# Design review: a minibinder against a Neisseria Mor domain protein

The starting design is a 76-residue minibinder that lays two helices against a Mor transcription activator domain-containing protein from Neisseria. All structures and binding effects described here are inferred by computation, not observed in experiments.

Target sequence: MTAIEEQDFEAVRHLLPESVLALMTVIGLSETVELVKNLGGTTYPLRQGRTKGSESRLAYLEEIIGGAAGEKMVAALAPCDLFIPKCDQALLELRDRHIRRRFDVQTGKGVPAYEAVNDLALAHKLTDRHIWRILKKPDNAGEQGGLF

Starting design: SHHVPFVAMMALFAAVMDPDDLRRIRNVVRADPDARDEAAEIYLKYEDEDLSDEKVAEKIREEAMKVIEKAEAKAQ

The predicted pose of the binder on its target:
């Protein structure tokens, strides 16, 4: 349930499969994040909505990504069985960036480091040791450092 | 040019076309190998352009509509 800011998502673009980048172009950033969070790792039967079964499936999709995005996905790609990657590497990096940012905010307000770590461990269902390990690493920028 | 994935082509068109025209280009690309090749060439021409630039978007729409109309006329 971590809030994802647009800048954070663009920063992990290098960790995303090409198919997900294409979906971002079809339906948008926020919509693709919701799609991956809810349906990642599954093959979604994308249909045109002409039967009661396909209407129900489309309604579910539209609950996740919205009506306009759902219509675009159907118009662009249906019918197909759409594989939605889990994107674990990208999602974990987004989580870790949020943890680092949140730690800095809380300790900047004077919250003791051990207390901030404990709160983050509970919020993310990780161990304190795992939070400390995340905090010791820099963000995975993936930037091409200017040169190859 | 090389193999262009169907989803990549359709993502380009989805950025600039409304759903009705998007359905038309999808259908002709799937049904007509010549339309698929022409759509792939449009993709290769514009893949690195700024799709939020209305001048670019209009050029893509014009080229896509030519592909659609040619293929639909052929199918009649």
């Amino acid at each position: 349930m971590t809030a994802i800011e647009e800048q954070d998502f663009e920063a992990v673009r290098h960790l995303l499969p090409e198919s997900v980048l294409a979906l971002m172009t079809v339906i948008g950033l926020s919509e693709t994040v919701e799609l991956v969070k809810n349906l990642g790792g599954t093959t979604y039967p994308l249909r045109q909505g002409r039967t009661k079964g396909s209407e129900s499936r489309l309604a579910y999709l539209e609950e996740i990504i919205g009506g306009a995005a759902g219509e675009k996905m159907v118009a662009a790609l249906a019918p197909c069985d759409l594989f939605i990657p889990k994107c674990d590497q990208a999602l974990l990096e987004l989580r870790d960036r949020h943890i680092r940012r949140r730690f800095d905010v809380q300790t900047g307000k004077g919250v003791p480091a051990y207390e901030a770590v404990n709160d983050l461990a509970l919020a993310h269902k990780l161990t304190d040791r795992h939070i400390w390990r995340i905090l010791k690493k820099p963000d995975n920028a993936g930037e091409q450092g200017g040169l190859f | 040019s090389h193999h262009v994935p169907f989803v990549a082509m359709m993502a380009l068109f989805a950025a600039v076309m409304d759903p009705d025209d998007l359905r038309r280009i999808r259908n002709v690309v799937r049904a007509d190998p010549d339309a698929r090749d022409e759509a792939a060439e449009i993709y290769l021409k514009y893949e690195d352009e700024d799709l939020s630039d209305e001048k670019v978007a209009e050029k893509i729409r014009e080229e896509a509509m030519k592909v659609i109309e040619k293929a639909e006329a052929k199918a009649q």

On binder helix 1, Phe6, Val7 and Met10 gather around target Leu77, with Met10 also reaching target Ala76. Binder Ala11 rests against target Ala22 and Thr25, while binder Ala14 touches target Val26 and makes a backbone hydrogen bond to target Lys72.

On binder helix 2, Pro19 meets target Glu71, Leu22 covers target Ala75 and Ala76, and Arg23 touches target Ala75. Binder Arg26 lies along target residues 75 to 78 and hydrogen-bonds to the target backbone at Val74, Ala75 and Ala78. Binder Arg30 bonds to that backbone at Leu77, Ala78 and Pro79.

Each design mutates the current lead, meaning the best binder so far, initially the starting design.

1. L22F + R30M is predicted to weaken binding. Phenylalanine is bulkier than the leucine over target Ala75 and Ala76, and methionine cannot donate the hydrogen bonds that binder Arg30 gives the target backbone. The complex is not reliably modelled, and either mutation could be responsible.

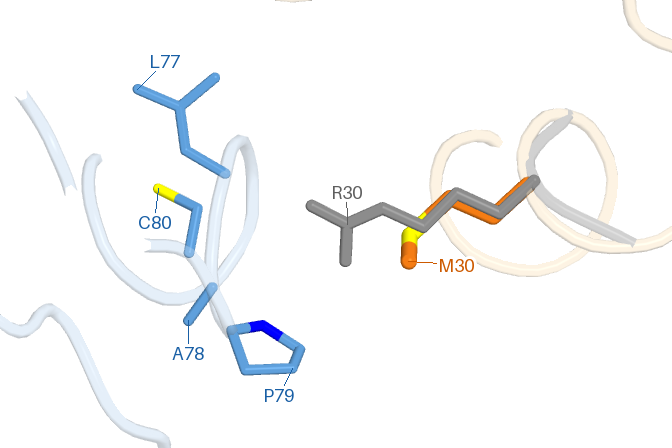
R30M overlaid on the earlier design's pose near target Leu77, Ala78 and Pro79, with the old side chain gray, the new one orange and target residues blue. Each close-up shows one of several predicted models, with close polar atoms joined by dashes; the text goes by what most predictions agree on, which may be fewer bonds.

2. R30L alone ranks worse than the current lead. No dependable placement emerges, but the likely cost is the loss of hydrogen bonds to target Leu77, Ala78 and Pro79. Backbone carbonyls suit arginine's guanidinium group, whereas a leucine side chain has no donor to offer them.

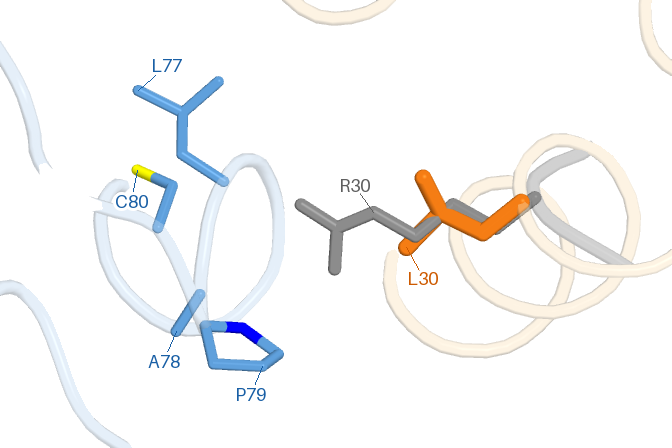
R30L beside target Leu77, Ala78, Pro79 and Cys80.

3. A8Y + P19L is predicted to strengthen binding. Binder Tyr8 reaches target Ala22, where alanine had no steady contact, and binder Leu19 extends proline's contact with target Glu71 to Lys72. Binder Arg26 stops touching target Leu77. Extra buried surface from either larger side chain may explain the gain, and both enter the current lead.

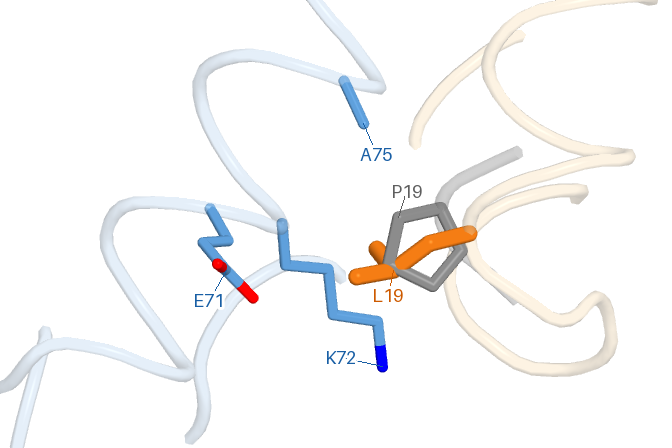
P19L with target Glu71, Lys72 and Ala75.

4. With L22V + R30V, predicted affinity is far lower. The binder's position is uncertain, but valine may be too short to cover target Ala75 and Ala76 from position 22. At position 30 it removes an arginine that bonds to the target backbone and now also leans on target Pro79.

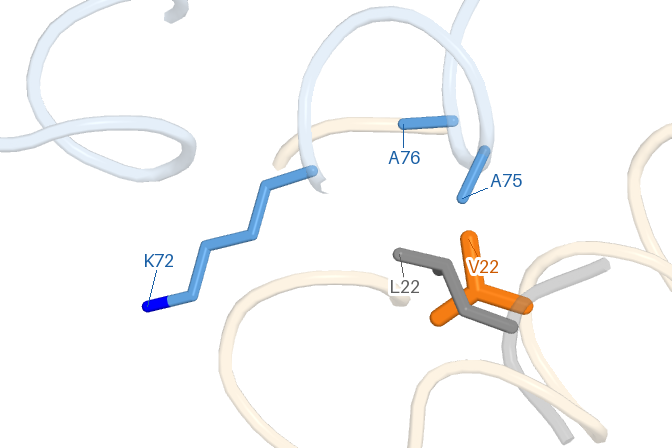
L22V facing target Lys72, Ala75 and Ala76.

5. E47K is predicted to be advantageous and joins the current lead. Neither glutamate nor lysine at this binder loop position makes steady contact with the target, so the contacts do not explain the result. A longer-range effect of the charge reversal is one possibility.

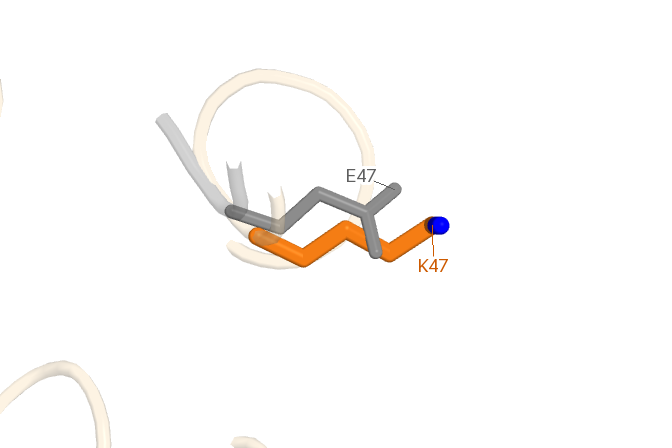
E47K, with no target residue near enough to be drawn.

6. A14W + R23V is predicted to be very damaging. In the current lead, Ala14 sits against target Val26, and Arg23 now forms a salt bridge with target Glu71 while touching Ala75. Tryptophan may crowd the first site and valine cannot pair with the acid, though there is no trustworthy structure to confirm either cause.

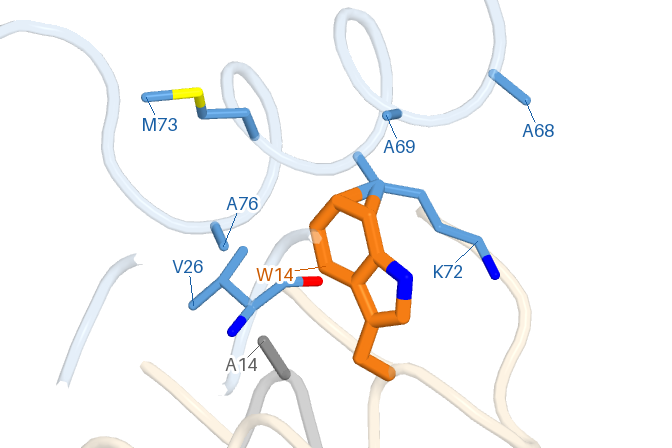
A14W among target Val26, Lys72, Met73 and Ala76.

7. F6Y + R26Q ranks far worse. Binder Tyr6 still touches target Leu77, and binder Gln26 keeps the hydrogen bonds to the target backbone while shifting its packing from Ala75 and Ala76 to Ala76 and Leu77. Binder Arg30 loses its bond to target Ala78. These modest changes do not explain so large a drop; the lost charge or a partly buried hydroxyl may contribute.

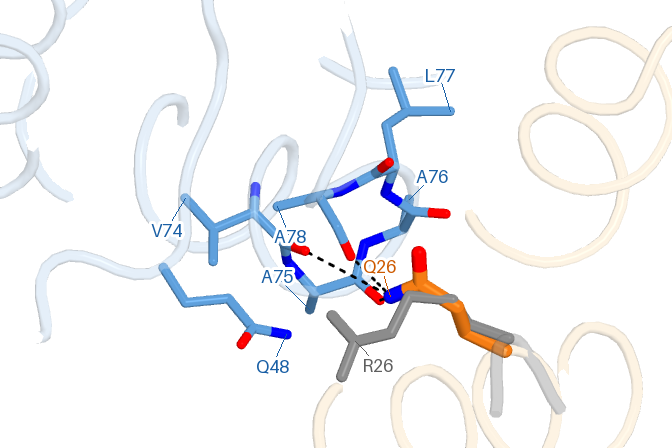
R26Q alongside target Gln48 and Val74 through Ala78.

8. A14W + R30I is predicted to diminish binding sharply, leaving the binder without a well-defined placement. A bulky ring replaces the methyl group next to target Val26, and isoleucine gives up arginine's hydrogen bonds to the target backbone. Since replacing binder Arg30 is unfavorable on its own, tryptophan's share is unknown.

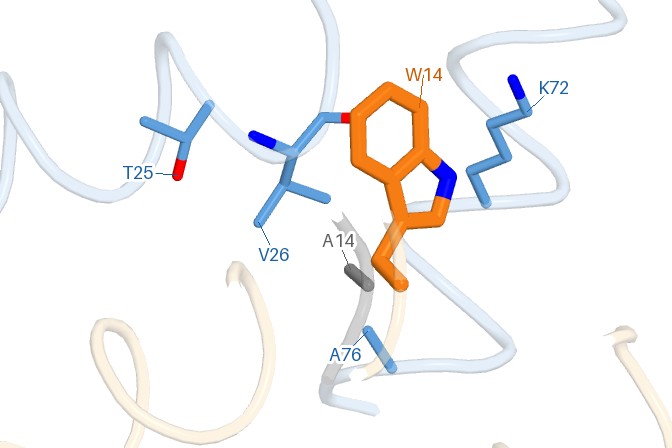
A14W near target Thr25, Val26, Lys72 and Ala76.

9. For Y8A + L22M, predicted affinity is much lower. The current lead's Tyr8 spans target Glu18, Ser19 and Ala22, a surface too broad for alanine. Methionine is more flexible than leucine and may settle less well on target Ala75 and Ala76. The model is too uncertain to show either effect.

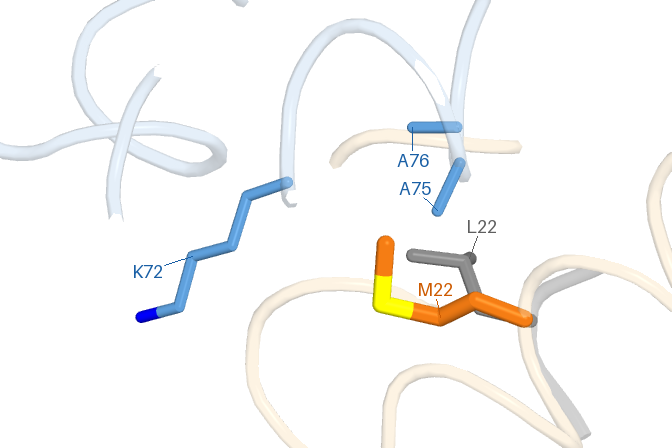
L22M opposite target Lys72, Ala75 and Ala76.

10. R23L + R26L is predicted to weaken binding greatly. Leucine can supply neither the salt bridge to target Glu71 nor the hydrogen bonds to target Val74, Ala75 and Ala78. No reliable complex is obtained, suggesting that nonpolar contact alone cannot replace this pair of arginines.

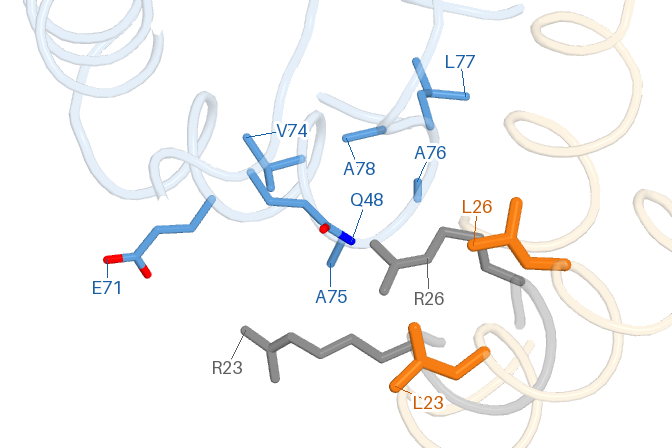
R23L and R26L with target Glu71 and Val74 through Ala78.

11. Y8R ranks worse than the current lead. Arginine gains a salt bridge with target Glu18 but gives up tyrosine's packing across target Glu18, Ser19 and Ala22. An ion pair that must compete with water probably does not repay the lost contact.

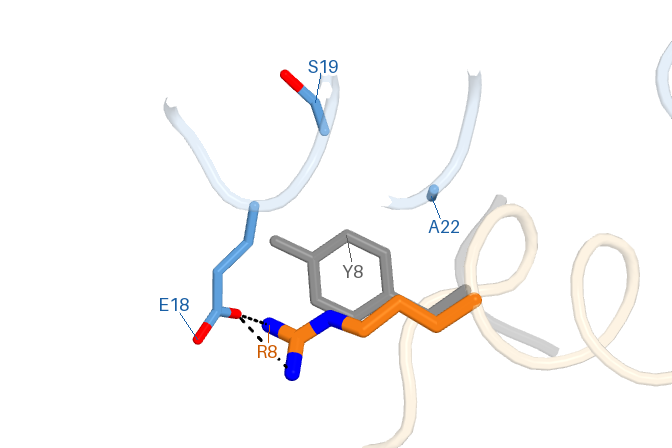
Y8R next to target Glu18, Ser19 and Ala22.

12. F6L + R23F is predicted to be highly damaging. The binder loses an aromatic ring against target Leu77 and gains one in place of the charge that pairs with target Glu71. Either could matter, and the new contacts cannot be assigned with confidence.

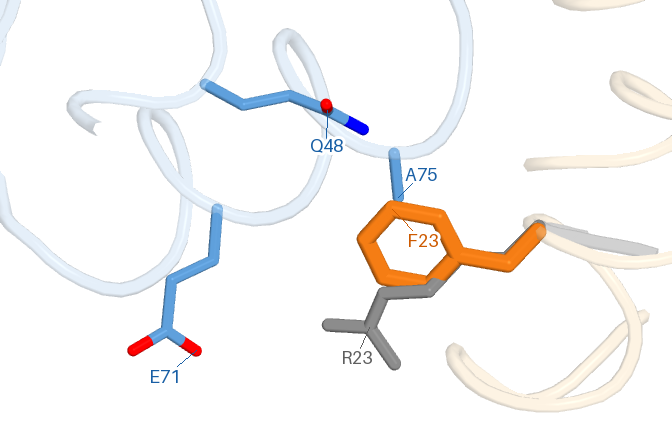
R23F near target Gln48, Glu71 and Ala75.

13. R23V + R26F gives far lower predicted affinity and an unresolved binding mode. As in design 10, nonpolar side chains replace the partners of target Glu71 and the backbone around target Ala75. An aromatic ring at binder position 26 does not appear to compensate.

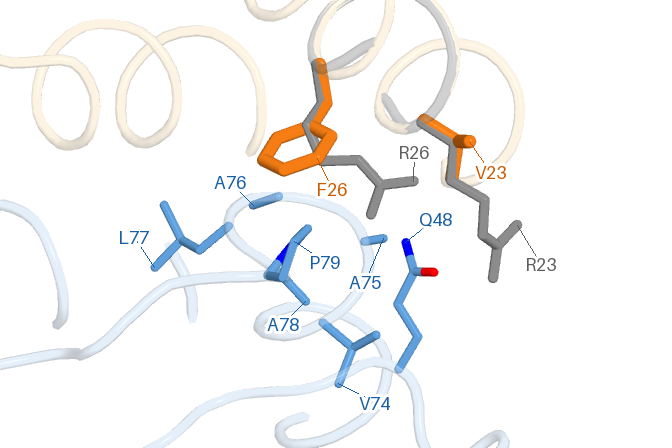
R23V and R26F overlaid on the earlier design's pose, beside target Val74 through Pro79.

14. R26F + R30D is predicted to diminish binding severely. Both arginines that bond to the target backbone between Val74 and Pro79 are removed. Aspartate may also repel the carbonyl oxygens there, although the modelled arrangement is unreliable.

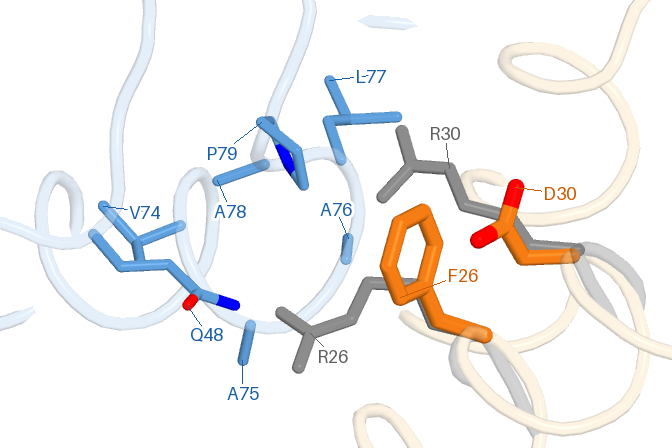
R26F and R30D overlaid on the earlier design's pose, with target Gln48 and Val74 through Pro79.

15. L19F + R30V ranks much worse. Binder Phe19 touches target Glu71 and Lys72 as leucine does, but binder Val30 makes no lasting contact, and binder Arg23 loses its salt bridge to target Glu71. The missing Arg30 hydrogen bonds are a plausible cause given design 2, though the larger ring may contribute.

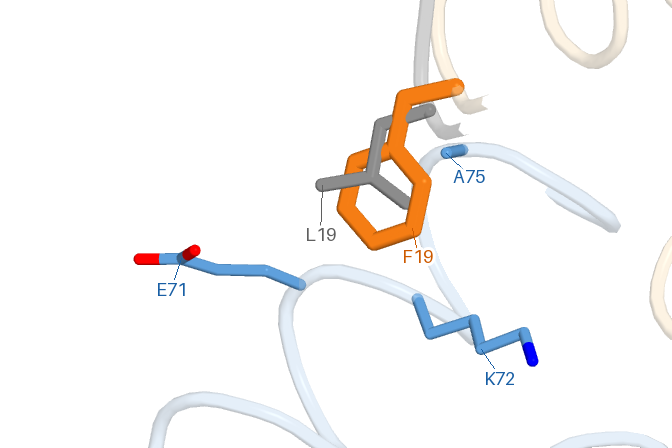
L19F beside target Glu71, Lys72 and Ala75.

16. M10F + L22N is predicted to weaken binding substantially. Binder Met10 and Leu22 together cover the nonpolar side chains of target Ala75, Ala76 and Leu77. A rigid ring may fit this patch poorly, and a polar amide is costly to bury. Without a dependable structure, both explanations remain tentative.

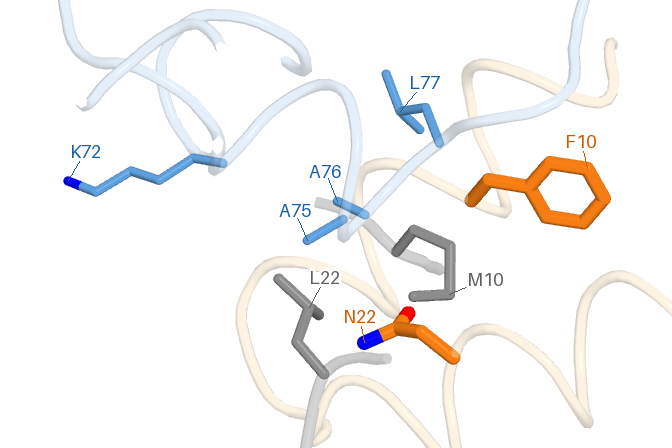
M10F and L22N around target Lys72, Ala75, Ala76 and Leu77.

17. V7L + Y8P is predicted to boost binding. Where valine touches only target Leu77, binder Leu7 also reaches target Ser19, Ala22 and Leu23. Binder Pro8 gives up tyrosine's broad contact and only grazes target Ala22, while binder Arg30 loses its bond to target Ala78. Leucine's wider reach may outweigh these losses, or proline may adjust the helix. The effects are not separated, and both mutations enter the current lead.

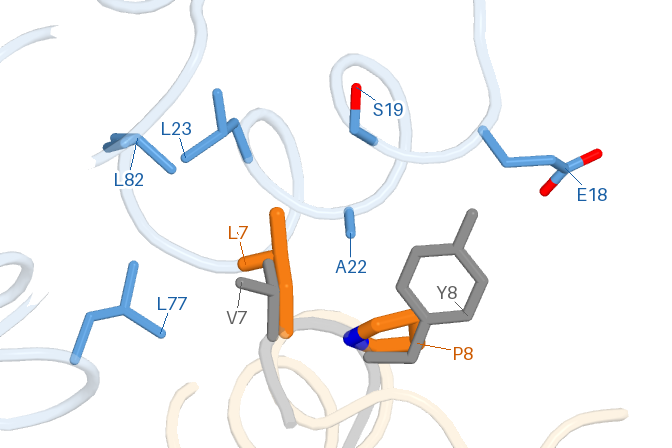
V7L and Y8P with target Glu18, Ser19, Ala22, Leu23 and Leu77.

Design 17 is the best overall. It carries V7L + A8P + P19L + E47K relative to the start, ranks far better, and has a confidently predicted interface.

Final design: SHHVPFLPMMALFAAVMDLDDLRRIRNVVRADPDARDEAAEIYLKYKDEDLSDEKVAEKIREEAMKVIEKAEAKAQ

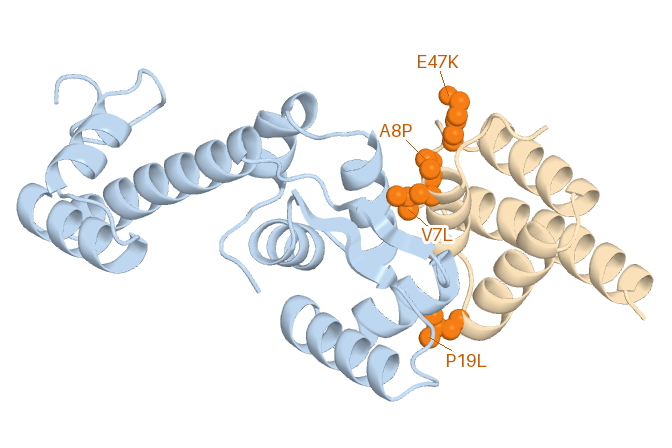
The whole final complex, with the target pale blue, the binder pale orange and side chains that differ from the start as orange spheres.

The predictions favor a binder that offers hydrogen-bond donors where the target helix ends in a loop, from Val74 to Pro79. Long, positively charged arginines at binder positions 26 and 30 fill this role, while binder Arg23 pairs with target Glu71. Every design replacing any of them ranks worse, although only Arg30 is tested alone.

They also favor nonpolar cover over target Ala75, Ala76 and Leu77, supplied by binder Phe6, Met10 and Leu22. In the best design, binder Leu7 extends that cover toward target Ala22 and Leu23, binder Leu19 lies against target Glu71 and Lys72, and the small binder residues Ala11 and Ala14 sit near target Thr25 and Val26. Support for these choices comes from paired mutations or modelled contacts alone. At binder position 8, tyrosine ranks above arginine, and proline is accommodated alongside Leu7. Lysine is preferred to glutamate at binder position 47, without a contact to explain it.

The predictions argue against exchanging the interface arginines for nonpolar residues. More tentatively, they disfavor bulk at binder position 14, a short or polar side chain at position 22, and glutamine at position 26, even when it keeps arginine's hydrogen bonds.